User: The target is an HPr domain-containing protein from Bacillus taeanensis: MVYPKFKEEIKMKLEKHFVISEGFYTNRVFDFITLSKSVTSTITFYKDNMKANGKDMVRMMSLFLIVKKGDLISITAEGPNADAVLEEIITL

The starting nanobody is: QVQLQESGGGLVQAGGSLRLSCAASGNTSSIKFMGWYRQAPGKEREFVAGIVEDDILYADSVKGRFTISRDNAKNTVYLQMNSLKPEDTAVYYCAAFSESTGKDYWGQGTQVTVSS

This is the structural model for those sequences.
């Protein structure tokens, strides 16, 4: 068996989804931004045709102020430790 | 709490201009984001323009035609809308987000109607 090359050590991009529950995601936007600024991975949030880099407050607020219960949010993380970062975001 | 009051809507012919205002009152010192959203009949509310400090974002459909600005002394945000199109017809809502409460606040909306 050949050594597994560190898989895609140059780029590691993972995606997860969650559904907006009643009300509390507006309160959590600062947590998302704070976590996104604390890691080296690039975190991007998506709703429909909108996307926001998690470090970008104006885009994050623009996206999250119009979410409602039942909306689907997609999150991508690209970079080292992307898997762990996505798990932490989801548990916020 | 924060109260938002929009003004400046009305009827205008295509190619015309309107200037919307949104005055914030109450506990305004913790407002981090202010912006404009719009909702046309039968459509979902959509983002138009937003501002955090000096950082500004526009929806692609309004870039180059609309300008958001802020007067911090008056706690007021403006939307200058030029080269208006019938597709811009909507109720325009002002929104704000307060860092201290973690809550968003919305005005009651102002109607903009662009006739051809």

Where do they meet?

Expert: The modelled site is mostly helical. It includes the target's T26, N27 and F30, a largely hydrophobic stretch of M57, V58, R59, M61, S62, L65 and I66, and K68 in a loop. Both chains are numbered sequentially, without an antibody scheme. All structures and binding effects here are computed, not measured.

User: What does the mutation G102K do in the nanobody's CDR3?

Expert: It is predicted to be harmful. The glycine only grazes the target's T26 and N27, and the lysine candidate has no reliable pose to explain the loss. The starting design remains the baseline.

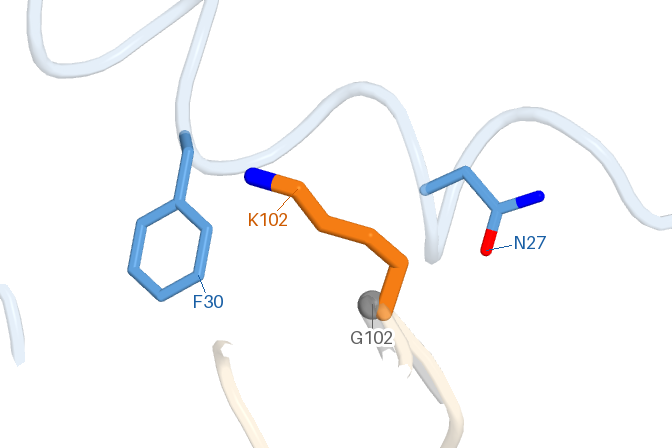
G102K laid onto the baseline pose near target N27 and F30, with the old side chain gray, the new one orange and target residues blue. Only one of the repeated predictions is pictured each time, with dashes for its possible hydrogen bonds; the text follows the consensus of the predictions, so the two can differ.

User: And G50V, in CDR2?

Expert: Predicted affinity falls. The glycine lies just within reach of the target's V58, so a branched side chain may crowd the interface, though the valine candidate's pose is too uncertain to tell.

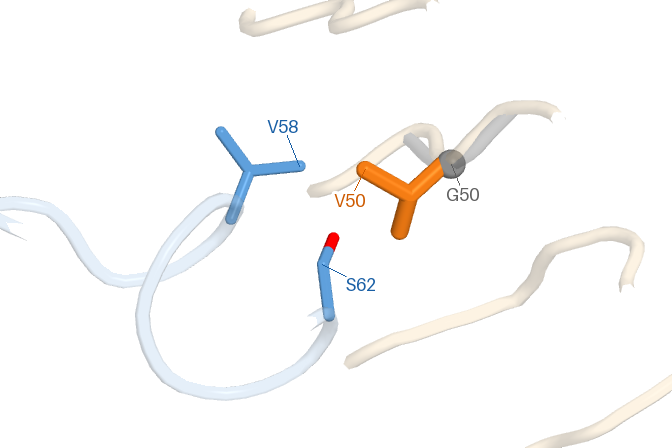
G50V laid onto the baseline pose near target V58 and S62.

User: What about D104A, in CDR3?

Expert: Predicted affinity rises sharply, making this the new baseline. Aspartate hydrogen-bonds to the target's T26 and lies against L65. Alanine gives up the bond but keeps the L65 contact, and the nanobody's W106 now reaches target I66. Holding a charge against a hydrophobic surface probably costs more than that bond returns.

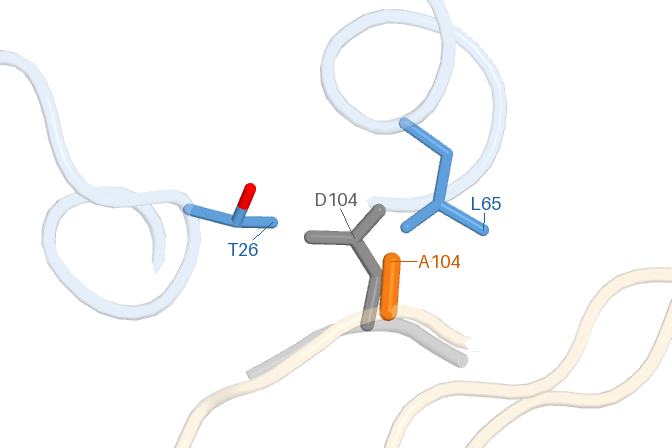
D104A with target T26 and L65.

User: How does G102Y/A104I fare?

Expert: The pair is predicted to be very harmful, so A104 stays. Two small residues near the target's T26, N27 and L65 become bulky, and no dependable pose emerges. Crowding is plausible, but neither mutation can be singled out.

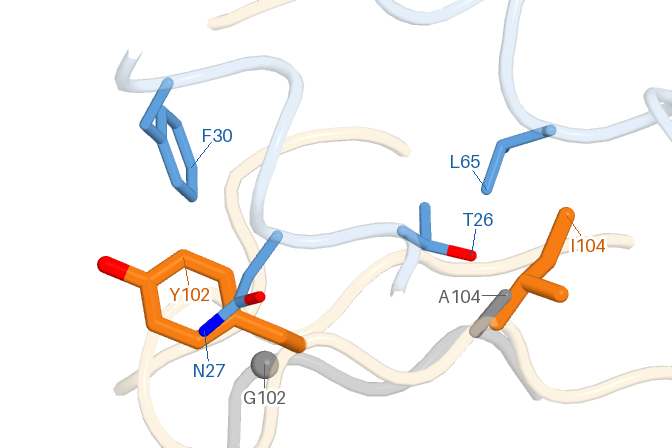
G102Y/A104I laid onto the baseline pose near target T26, N27, F30 and L65.

User: What happens with E99Y, also in CDR3?

Expert: It is predicted to be harmless, with no gain to carry forward. Tyrosine rests on the target's F30 as glutamate does, while the nanobody's F33 loses touch with target V58. An aromatic ring seems to add little here.

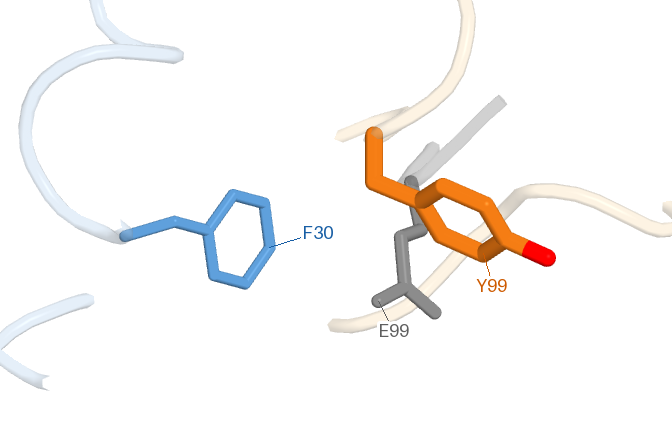
E99Y with target F30.

User: And G102D?

Expert: Predicted affinity drops. The nanobody takes a different pose, with residue 102 leaving the target's T26 and N27 for a backbone hydrogen bond with T34 and a contact with K37. These apparently do not make up for the original arrangement.

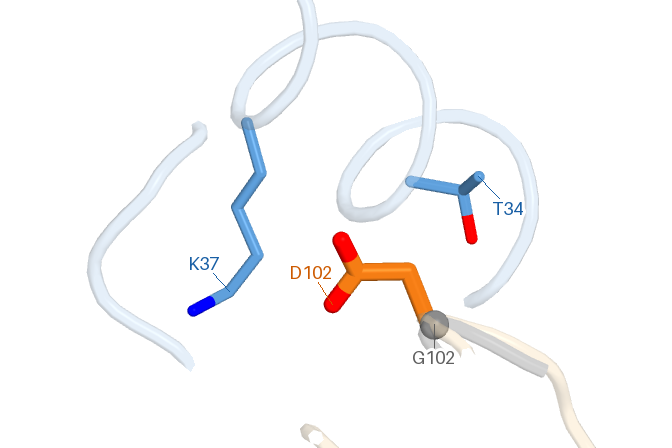
G102D with target T34 and K37, the old binder laid onto the new pose.

User: What does D55Y do in CDR2?

Expert: This mutation is predicted to be harmful. Tyrosine still meets the target's V58, as aspartate does, but the pose changes. The larger side chain may not fit the baseline arrangement.

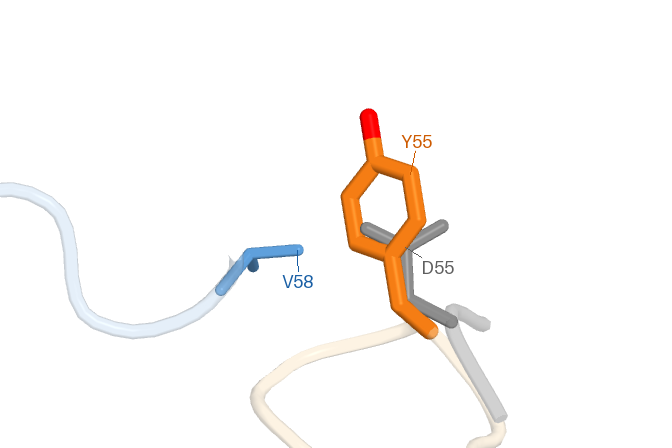
D55Y with target V58, the old binder laid onto the new pose.

User: And L57F, in the same loop?

Expert: Predicted affinity falls steeply. The nanobody's leucine nestles against the target's V58 and R59, whereas phenylalanine yields no trustworthy pose. A rigid ring may be too large for that spot.

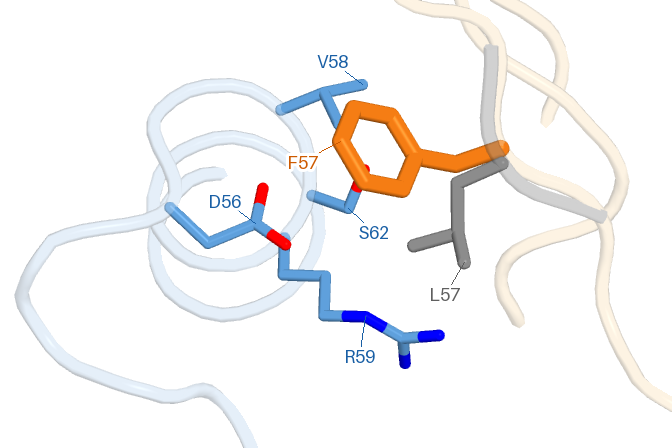
L57F laid onto the baseline pose near target D56, V58, R59 and S62.

User: How about F33Y, in CDR1?

Expert: It is predicted to be helpful and becomes the baseline. The ring keeps its contacts with the target's V58, M61, S62 and L65, and tyrosine adds a hydrogen bond to S62. The likely benefit is a polar anchor gained with the ring's packing intact.

Elsewhere, the nanobody's K32 gains target M57, its R45 gains I66, and its Y37 bonds to the M61 backbone. Its F97 loses N27 and L65.

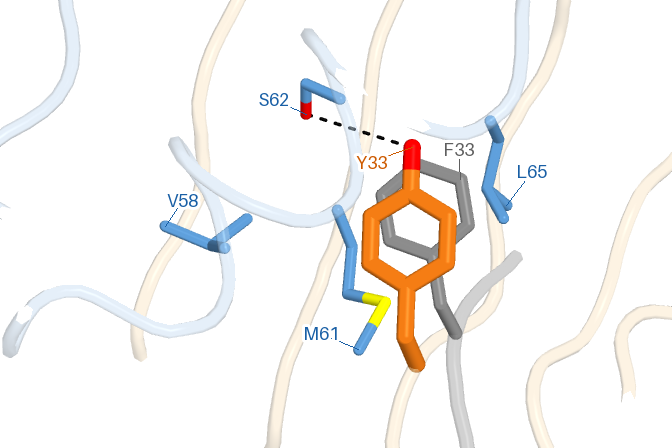
F33Y with target V58, M61, S62 and L65.

User: What about L57Y/F97Y, across CDR2 and CDR3?

Expert: There is a large fall in predicted affinity. In a changed pose, nanobody residue 57 trades the target's V58 and R59 for S62, L65 and I66, hydrogen-bonding to S62. Residue 97 keeps target F30 and M57 but swaps T26 and M61 for I33. Either mutation could drive the shift.

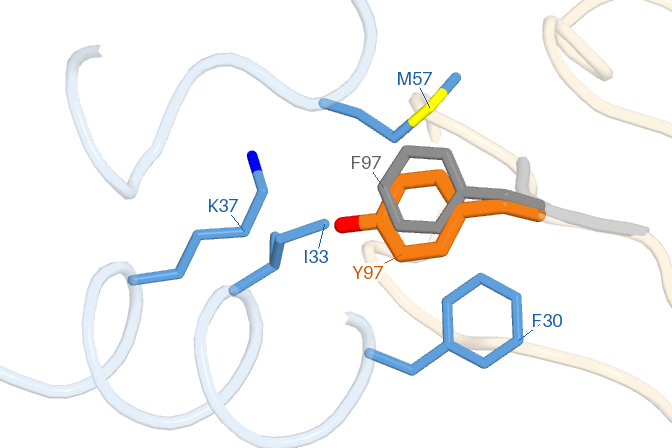
F97Y with target F30, I33, K37 and M57, the old binder laid onto the new pose.

User: And Y33D/L57I?

Expert: Together they are predicted to be very harmful, and the pose is unresolved. Aspartate replaces the ring covering the target's V58, M61 and L65 with a charge, a likely penalty. Isoleucine also changes the shape facing V58 and R59, so the cause is not isolated.

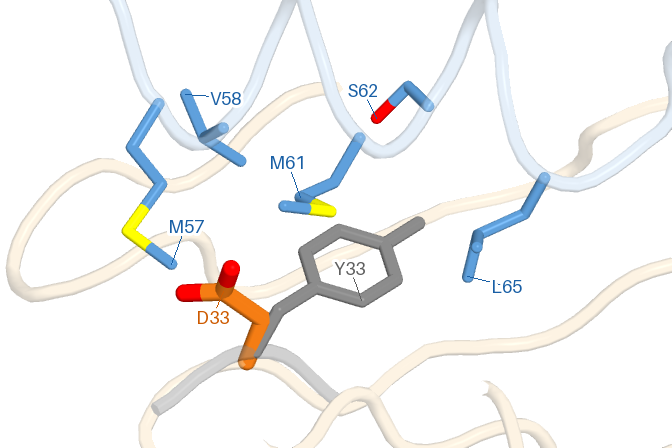
Y33D laid onto the baseline pose near target M57, V58, M61, S62 and L65.

User: What does Y33L/L57Y give?

Expert: Predicted affinity plunges, with no credible pose. Leucine is hydrophobic but cannot make Y33's hydrogen bond to the target's S62, while tyrosine puts a ring at nanobody position 57. Either could account for the loss.

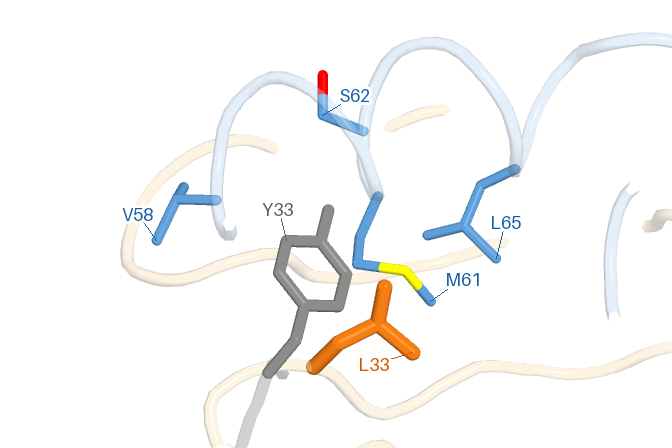
Y33L with target V58, M61, S62 and L65.

User: What about A104S?

Expert: Predicted affinity holds steady, so alanine stays. In this baseline it touches the target's T26; serine hydrogen-bonds there and touches L65. Meanwhile the nanobody's Y37 loses its bond to target M61, and F97 loses target M57. A small, uncharged residue seems to matter more than the T26 bond.

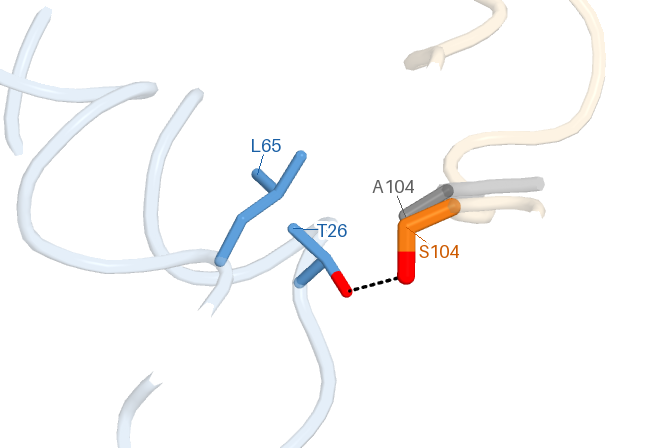
A104S with target T26 and L65.

User: And D55R?

Expert: It is predicted to be strongly harmful. Arginine keeps the contact with the target's V58, but the nanobody's Y33 loses its bond to S62, and its R45 and W106 both lose I66. As with tyrosine, a larger residue here appears to unsettle the wider interface.

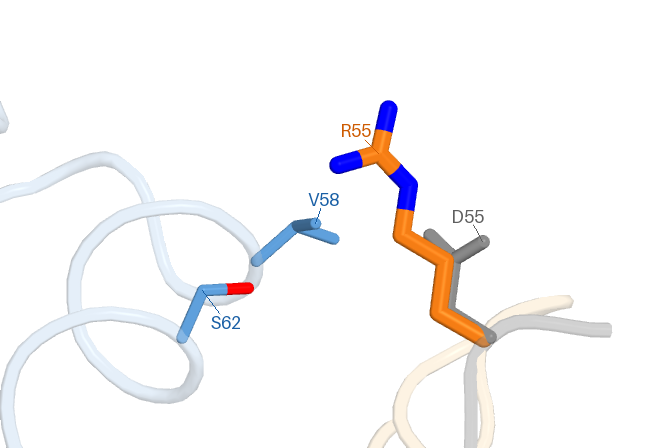
D55R with target V58 and S62, the old binder laid onto the new pose.

User: How does I51L/L57F do in CDR2?

Expert: Predicted affinity is far lower, and the pose is uncertain. The nanobody's I51 hardly reaches the target's V58, while its L57 sits against V58 and R59. L57F alone is very harmful in an earlier baseline's predictions, so it may be enough to explain this.

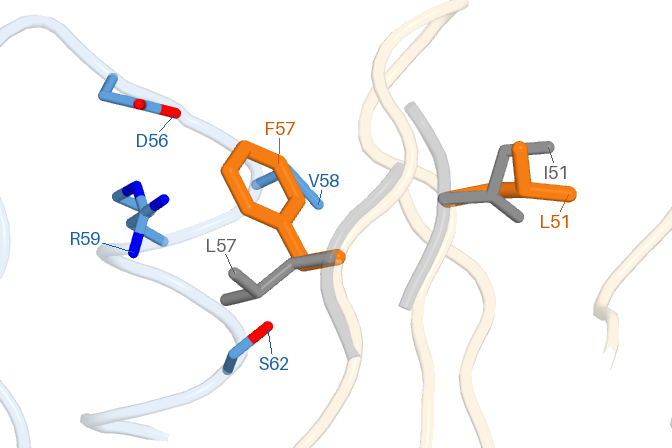
I51L/L57F laid onto the baseline pose near target D56, V58, R59 and S62.

User: And V52A/L57V, in that same loop?

Expert: The pair is predicted to be harmless, and the baseline stands. Alanine keeps the target's V58 but loses M57, while valine keeps both V58 and R59. The nanobody's F97 trades target M57 for N27, and Y37 loses its M61 bond. Smaller aliphatic residues seem tolerated here, at least together.

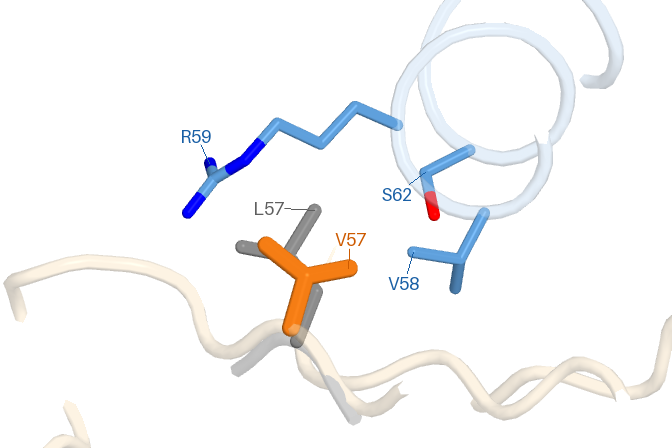
L57V with target V58, R59 and S62.

User: What does F97I/G102R do in CDR3?

Expert: Predicted affinity rises, and this candidate becomes the baseline. Isoleucine keeps the target's T26, F30 and M61, exchanging M57 for L65. Glycine's backbone hydrogen bond with target N27 gives way to an arginine that lies against N27 and F30 and forms a salt bridge with D31.

The nanobody's K32 also gains target M61, and Y37 packs against S62 while losing its M61 bond. Its Y33 loses V58, and R45 loses I66. The salt bridge and reshaped packing could both help, but neither mutation is tested alone. Since G102K lowers predicted affinity in the starting design, positive charge by itself may not suffice.

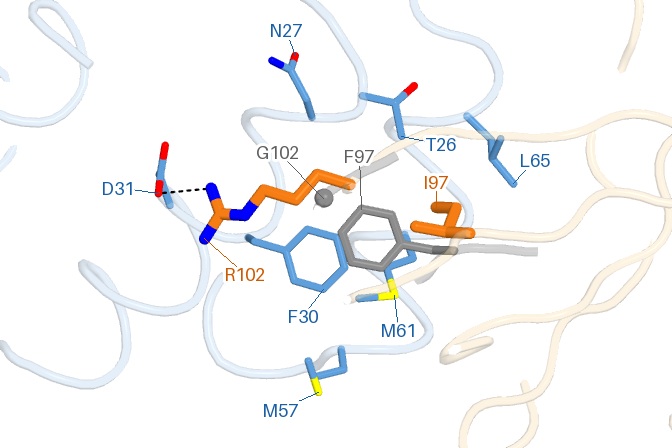
F97I/G102R with target T26, N27, F30, D31, M57, M61 and L65.

User: And E99D?

Expert: Predicted affinity is essentially unchanged, so E99 stays. The shorter aspartate still touches the target's F30, suggesting that this contact is undemanding.

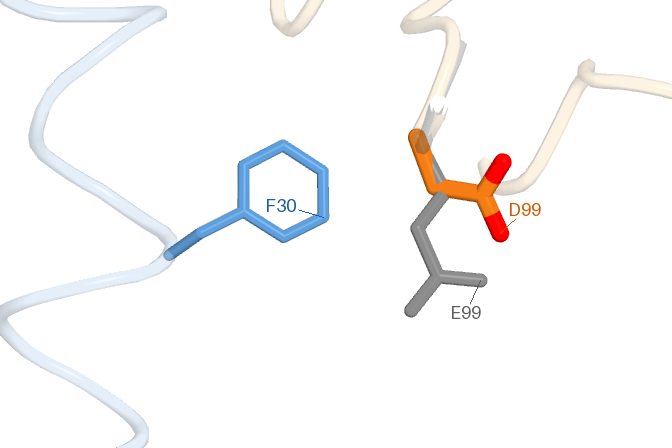
E99D with target F30.

User: Which design is best overall?

Expert: The one carrying F33Y/F97I/G102R/A104, with that alanine from D104A. It has a confidently modelled interface and much higher predicted affinity than the start.

Its sequence is: QVQLQESGGGLVQAGGSLRLSCAASGNTSSIKYMGWYRQAPGKEREFVAGIVEDDILYADSVKGRFTISRDNAKNTVYLQMNSLKPEDTAVYYCAAISESTRKAYWGQGTQVTVSS

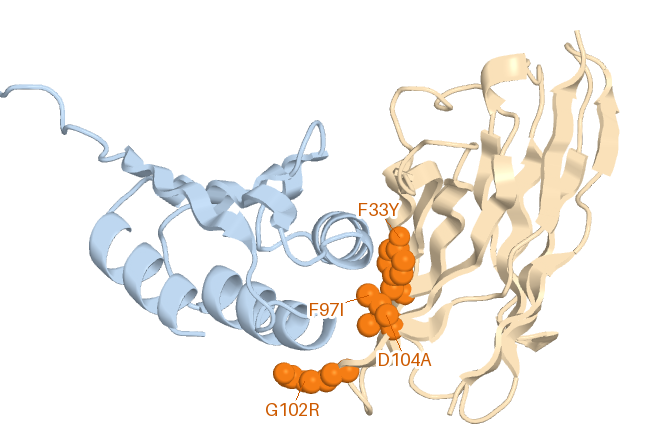
The final complex, with the target pale blue, the binder pale orange and side chains that differ from the start as orange spheres.

User: What does this target want from a binder?

Expert: The predictions favor hydrophobic cover over the target's V58, M61, L65 and I66, with well-placed polar partners. On the nanobody, that means tyrosine at 33, packing while bonding to target S62, and a small, uncharged residue at 104. They also favor isoleucine at 97 together with arginine at 102, which reaches target D31.

The nanobody's framework supplies Y37, F47 and W106 for packing and E44 for a salt bridge to target K68, though none is varied here. Nanobody position 57 suits leucine, or valine alongside A52, and 99 tolerates glutamate, aspartate or tyrosine.

The predictions argue against aspartate at nanobody position 104, lysine or aspartate at 102, valine at 50, large side chains at 55 and aromatic rings at 57.